# Designing a nanobody against a Cytophagales peroxiredoxin family protein

Our target was a peroxiredoxin family protein from Cytophagales: MLADKRKITIHRRGQANVDGQTIQLSELKGKYTLIEFWASWCGPCRAFNPELVELYNDQGFEILGVSLDSNKEKWEKAIEKDGLTWPNVSDLKGDNNEAAMIYGVRDIPDNFLIDENGIIIDRFIRGEKLQMRLKQLFNEKDGL

We started from this nanobody: EVQLVESGGGLVQAGGSLRLSCVASGITIRTNLMAWYRQPPGNERDWVATIYKDYIEIADSVKGRFTVSRDNAKNTLYLQMNSLEPEDTATYYCWDVNNRIWGQGTLVTVSS

Folding the sequences together gives this model.
Amino acid sequence: MLADKRKITIHRRGQANVDGQTIQLSELKGKYTLIEFWASWCGPCRAFNPELVELYNDQGFEILGVSLDSNKEKWEKAIEKDGLTWPNVSDLKGDNNEAAMIYGVRDIPDNFLIDENGIIIDRFIRGEKLQMRLKQLFNEKDGL
Amino acid sequence: EVQLVESGGGLVQAGGSLRLSCVASGITIRTNLMAWYRQPPGNERDWVATIYKDYIEIADSVKGRFTVSRDNAKNTLYLQMNSLEPEDTATYYCWDVNNRIWGQGTLVTVSS
Repeated sequence: MLADKRKITIHRRGQANVDGQTIQLSELKGKYTLIEFWASWCGPCRAFNPELVELYNDQGFEILGVSLDSNKEKWEKAIEKDGLTWPNVSDLKGDNNEAAMIYGVRDIPDNFLIDENGIIIDRFIRGEKLQMRLKQLFNEKDGL
Repeated sequence: EVQLVESGGGLVQAGGSLRLSCVASGITIRTNLMAWYRQPPGNERDWVATIYKDYIEIADSVKGRFTVSRDNAKNTLYLQMNSLEPEDTATYYCWDVNNRIWGQGTLVTVSS
């Protein structure tokens, strides 16, 4: 896998948030963004969400949630229940979500950590590994 | 070698019970998010149950009939299935979500 993934960005494609506003990846301004693929019906995704919320509040990185929901109401209720305060988008096409197809996402949860240029620097990173990775990345940047 | 091996499947009459096991080797599952999924014949894989630390969630379709647990000393995940119905016929898989490792599956057939 794959030198070519470093050149692939999804900033050309946006999906809508729950209010119908299209959000493109290029609109996120953080130095590091985690693209988190999930769904309201995905038990394992929901089980990881509390840890992700805690880390998001502590580390100052961006998250873009991309939901493989097909039911808007269930998606919106899950965002509220799990306290997901970061931008969250979906095309409501379920397993045929176009962003998931572009990134080759088959089993959720899945994610990609990207830098400010849209380069994928990690895949499927979470929990303590994600925490340590973010600390390392922010320390290296501060050491400039 | 890292693997998950499911067992305990088989043919059972409607109303019966089965206990599935998923034995892990090469990894420790104690602190991992573990899940059971099932794939009915000709259908996609459906989530059944999740266990992660103190968090347990069971899919609505089997809530009250199925339970999930684990034995950390045996490095084994369990799915207890009660009041089985023909619709529960499927291949059941365990999944270590942290390591993205699936088992090979165990077939459960529930006859009328």

We number both chains sequentially, without an antibody numbering scheme. The site combined a helical surface, including target G43, P44, A47, F48 and E51, with loops carrying W41, C42, D107, I108, P109 and F124. Every replacement was made in the binder, on the best design so far, which we call the reference. All structures and binding outcomes were computed, and none was measured.

## Trial 1: N98H

With N98H, the binder was predicted to hold the target more firmly. In CDR3, the asparagine had only grazed target F48 and F124, whereas the histidine packed against F48. Its flat ring may have made a better partner for that aromatic side chain. This variant became the reference.

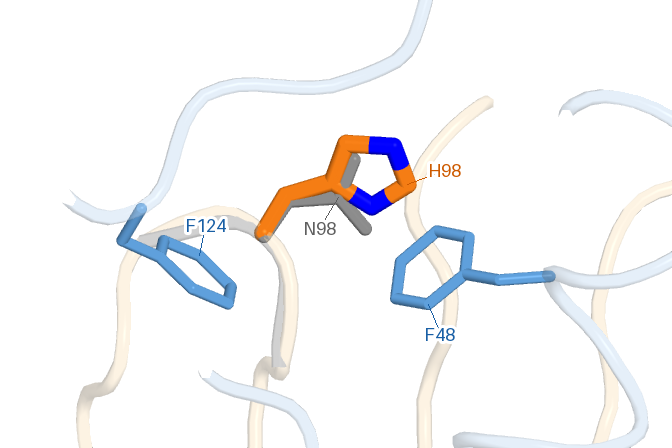
N98H beside target F48 and F124, with the old side chain gray, the new one orange and target residues blue. Dashes in these pictures mark polar contacts in a single prediction; a bond that most other predictions lack is treated as absent in the text.

## Trial 2: L33K

Introducing L33K sharply lowered predicted binding. The CDR1 leucine had rested on target P44, A47 and F48, and with lysine no reliable complex emerged. That nonpolar patch probably offered nothing to compensate for burying a charge. We kept leucine.

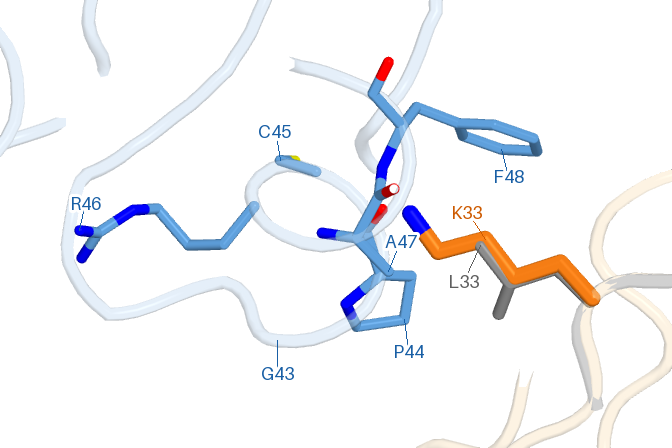
L33K laid onto the earlier design's pose, near target P44, A47 and F48.

## Trial 3: T50D

Once T50D was in the sequence, predicted affinity was far lower. The CDR2 threonine had lightly brushed target G43, P44 and A47, and the variant could not be placed with confidence. Aspartate likely paid heavily for shedding water beside these uncharged residues, so the reference stood.

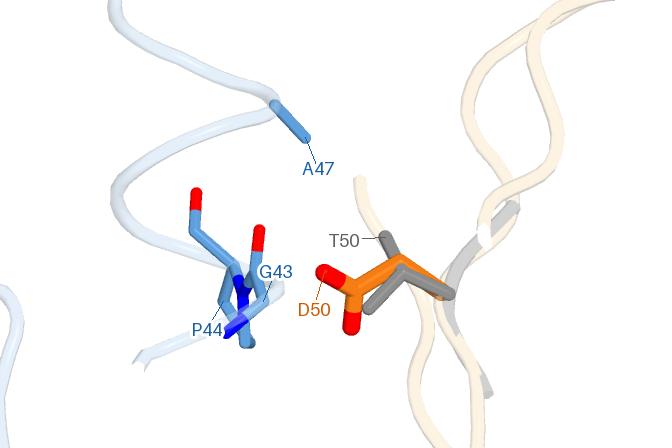
T50D superimposed on the earlier design's pose, by target G43, P44 and A47.

## Trial 4: H98T+R100N

With H98T+R100N, the modelled hold on the target was firmer. Both CDR3 positions actually gave up contacts. T98 only skimmed target F48. N100 stayed on target F124 but lost the arginine's salt bridge to D110 and its hydrogen bonds to the backbone of D107 and P109.

Elsewhere, binder Y37 gained a hydrogen bond to the backbone of target I108, binder R45 formed a salt bridge with D107, and binder W95 shifted from D107 to F124. A smaller residue at 100 may have let the framework settle closer, although we could not separate the two replacements. Both were carried forward.

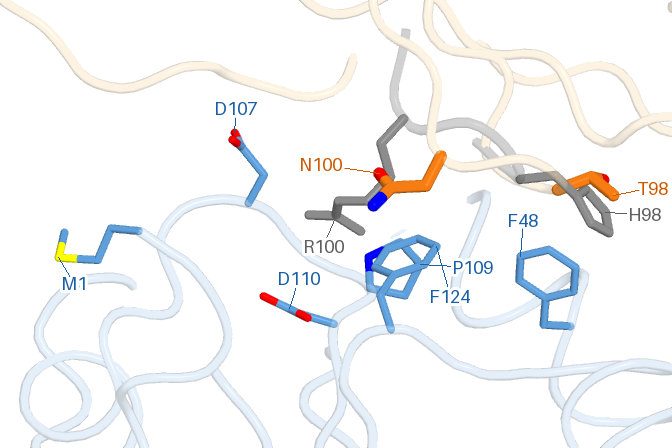
H98T+R100N with target F48, D107, P109, D110 and F124.

## Trial 5: A35V+Y55I+N100M

Introducing A35V+Y55I+N100M greatly weakened computed binding. Binder A35 had just reached target P44, while Y55 had lain on A47 and N100 on F124. The variant had no dependable pose. Valine might have crowded the proline, or methionine might have been too long, but no single cause was isolated. We kept none of the three.

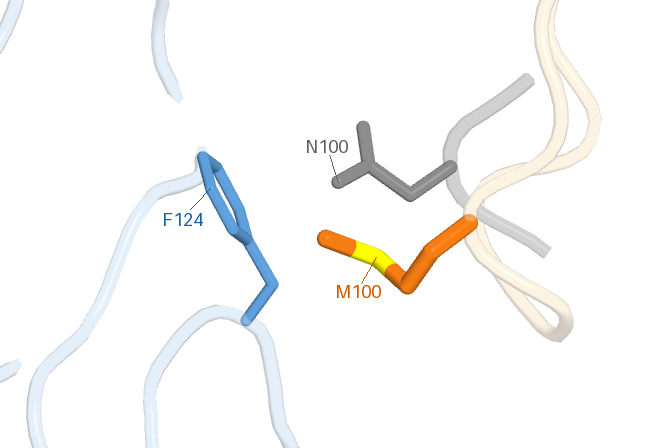
N100M, one of this trial's replacements, near target F124.

## Trial 6: R30S+L33V+T50V

Once R30S+L33V+T50V was in place, expected affinity was higher. Position 30 in CDR1 made no lasting contact before or after. V33 kept target A47 and F48 but let go of P44, as did binder V97. V50 packed on target G43 and P44, as threonine had in the reference. Framework W47 gained packing on target C42 and a hydrogen bond to the backbone of W41.

Trading threonine's hydroxyl for a methyl plausibly suited this nonpolar surface, and a shorter residue at 33 may have eased the fit. The credit belonged to the set, which became the reference.

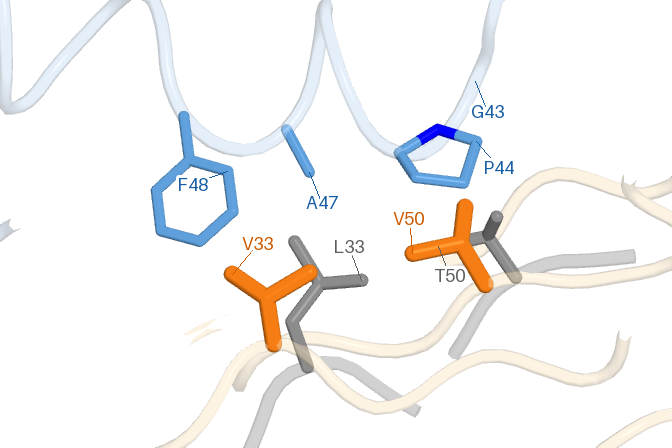
L33V+T50V facing target G43, P44, A47 and F48.

## Trial 7: Y55E+N100L

With Y55E+N100L, the predicted grip was far weaker. The reference had binder Y55 on target A47 and N100 on F124, but the variant found no convincing placement. Glutamate may have been unwelcome near a helix carrying target E51, or leucine may have fitted poorly beside F124. The pair was dropped.

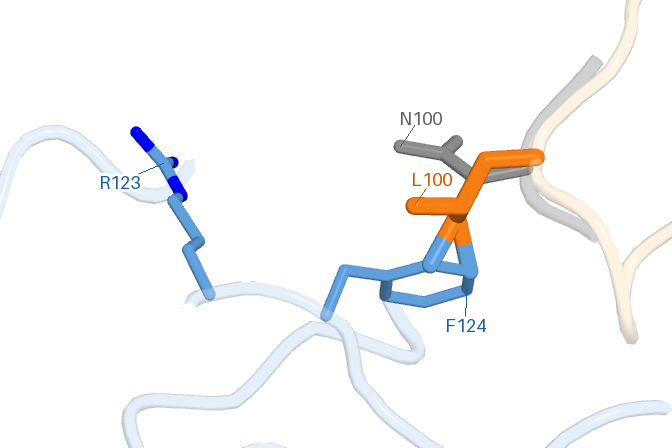
The N100L replacement with target R123 and F124.

## Trial 8: M34T

Introducing M34T left predicted binding essentially intact. Neither side chain at this CDR1 position touched the target consistently, which probably explained the indifference. With no gain, methionine stayed.

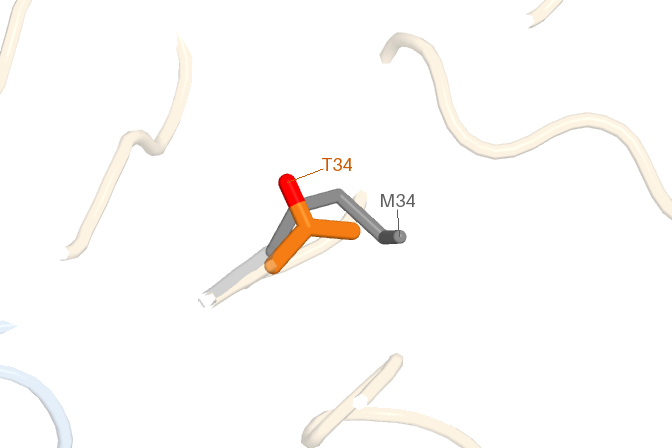
M34T, with no target residue close enough to be drawn.

## Trial 9: T31N

Once T31N was in the sequence, computed affinity was about the same. This exchanged one small polar CDR1 residue for another, and neither made steady contact with the target. We retained threonine.

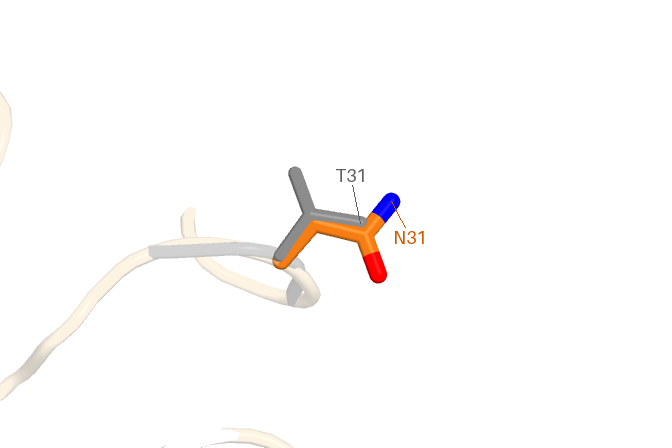
T31N, too far from the target for any of its residues to appear.

## Trial 10: N100G

With N100G, the binder held the target about as firmly in the prediction. Asparagine had packed on target F124, and glycine hardly reached it. That side-chain contact therefore seemed dispensable, though removing it brought no advantage, and N100 remained.

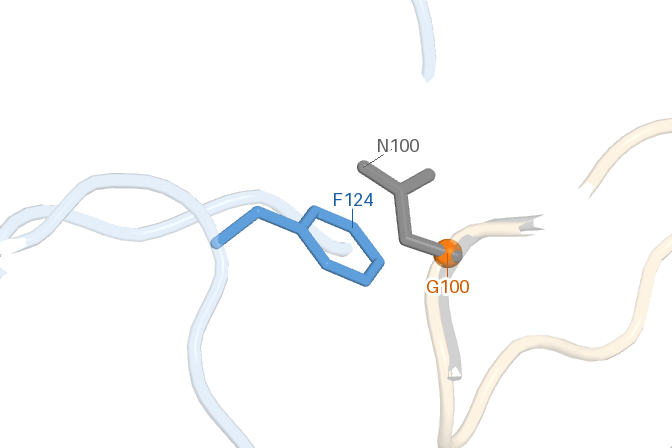
N100G next to target F124.

## Trial 11: Y55R

Introducing Y55R made little difference to predicted binding. The CDR2 tyrosine's packing on target A47 gave way to a glancing contact with R46, and binder Y52 lost its hydrogen bond to target E51. Apparently neither lost interaction carried much weight. The reference did not change.

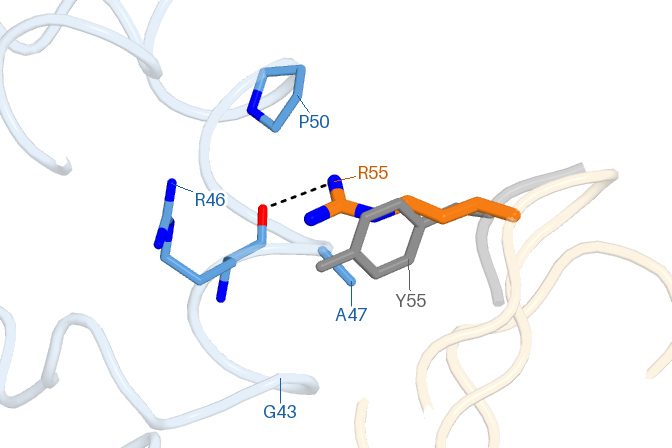
Y55R near target G43, R46, A47 and P50.

## Trial 12: V97W

Once V97W was in the sequence, expected affinity was much lower. The CDR3 valine had nestled against target F48 and P109, and the tryptophan variant yielded no trustworthy complex. Both residues are hydrophobic, so size was the likely problem: the indole probably could not fit there. Valine stayed.

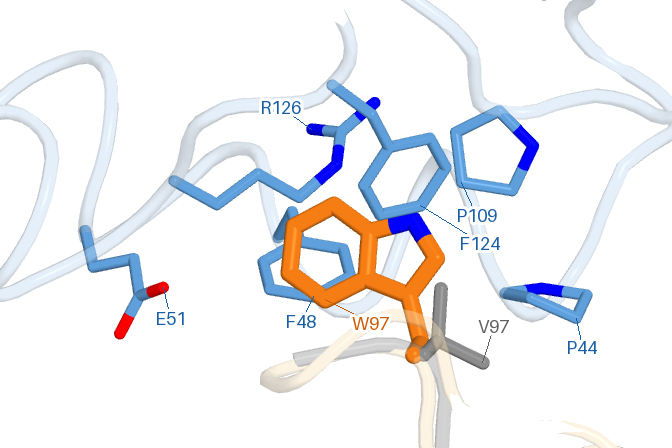
V97W laid onto the earlier design's pose, among target P44, F48, E51, P109, F124 and R126.

## Trial 13: Y55M

With Y55M, the modelled hold was about as firm as before. Methionine packed on target A47 just as tyrosine had, suggesting that this contact did not need an aromatic ring. We stayed with tyrosine.

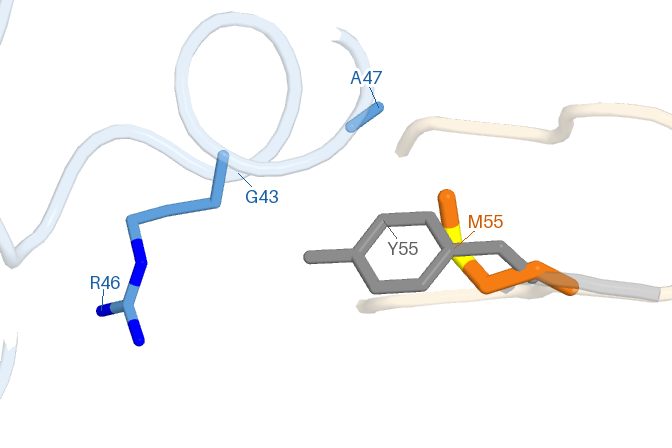
Y55M alongside target G43, R46 and A47.

## Trial 14: Y55L+N100R

Introducing Y55L+N100R cut predicted binding steeply. L55 preserved the packing on target A47, and binder V97 regained P44. R100 kept target F124 and recovered the salt bridge to D110, but it also sat near the positive charge of target R123.

Repulsion or bulk at 100 could have outweighed the salt bridge. Position 55 had tolerated other changes, which made arginine the likelier cause, but neither replacement was tested alone. Both were discarded.

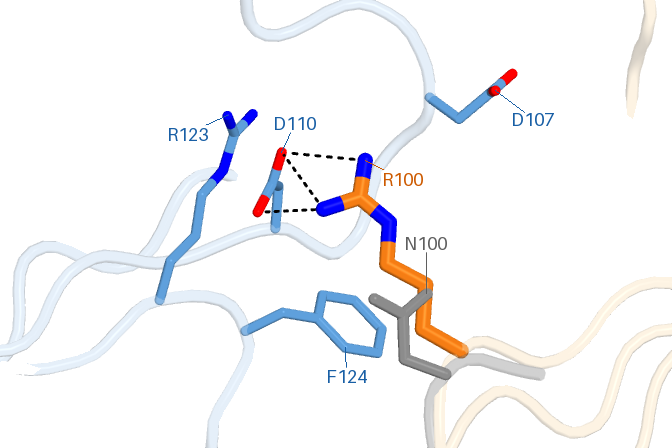
N100R amid target D107, D110, R123 and F124.

## Trial 15: V50A+Y55D

Once V50A+Y55D was in place, computed affinity was far lower. A50 kept target P44 but lost G43, which binder E57 now contacted, and D55 left A47 without finding another partner. Alanine may have underfilled the space over the helix, or the added negative charge may have been unfavorable. We carried neither forward.

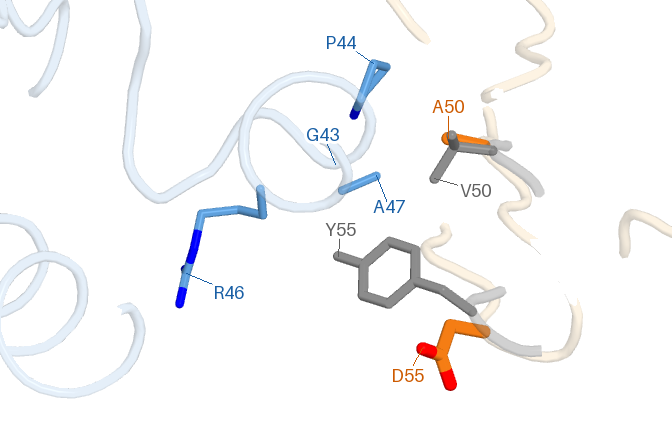
V50A+Y55D opposite target G43, P44, R46 and A47.

## Trial 16: Y52D+Y55S

With Y52D+Y55S, the predicted grip was roughly unchanged. In CDR2, D52 gave up the hydrogen bond to target E51 and only brushed A47, while S55 made no persistent contact. Losing both tyrosines at so little cost suggested that this edge of the interface contributed little. The reference stood.

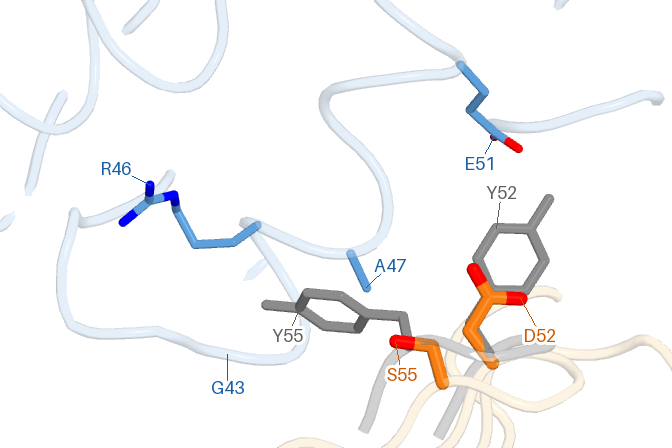
Y52D+Y55S with target G43, R46, A47 and E51.

## What this target wanted from a binder

The best design came from trial 6 and differed from the start by R30S+L33V+T50V+N98T+R100N. Its modelled interface was confident, and it was predicted to bind far better than the starting nanobody.

Its sequence was: EVQLVESGGGLVQAGGSLRLSCVASGITISTNVMAWYRQPPGNERDWVAVIYKDYIEIADSVKGRFTVSRDNAKNTLYLQMNSLEPEDTATYYCWDVTNNIWGQGTLVTVSS

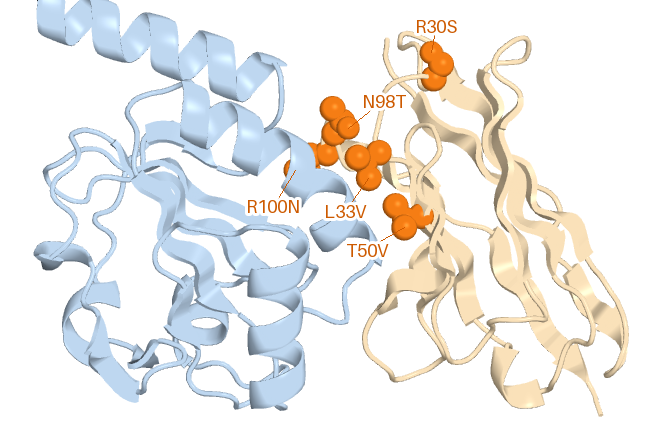
The whole final complex, with the target pale blue, the binder pale orange and the side chains that differ from the start shown as orange spheres.

The predictions favored compact nonpolar side chains at the center: binder V33 on target A47 and F48, V50 on G43 and P44, and V97 on F48 and P109. Around them, binder W47 covered target W41 through P44, and W95 covered I108, P109 and F124. Binder Y37 and W47 supplied backbone hydrogen bonds, while R45 and W102 engaged target D107. These surrounding residues were never replaced, so their importance was inferred from contacts alone.

At binder position 100, the predictions favored something small and neutral, asparagine or glycine. Methionine, leucine and arginine each accompanied a large predicted loss, though always with other replacements. Positions 31, 34, 52 and 55 tolerated some change, although both combinations with an acid at 55 fared badly. The clearest things to avoid were a charge against the nonpolar helix face, as with lysine at 33 or aspartate at 50, and a bulky ring at 97.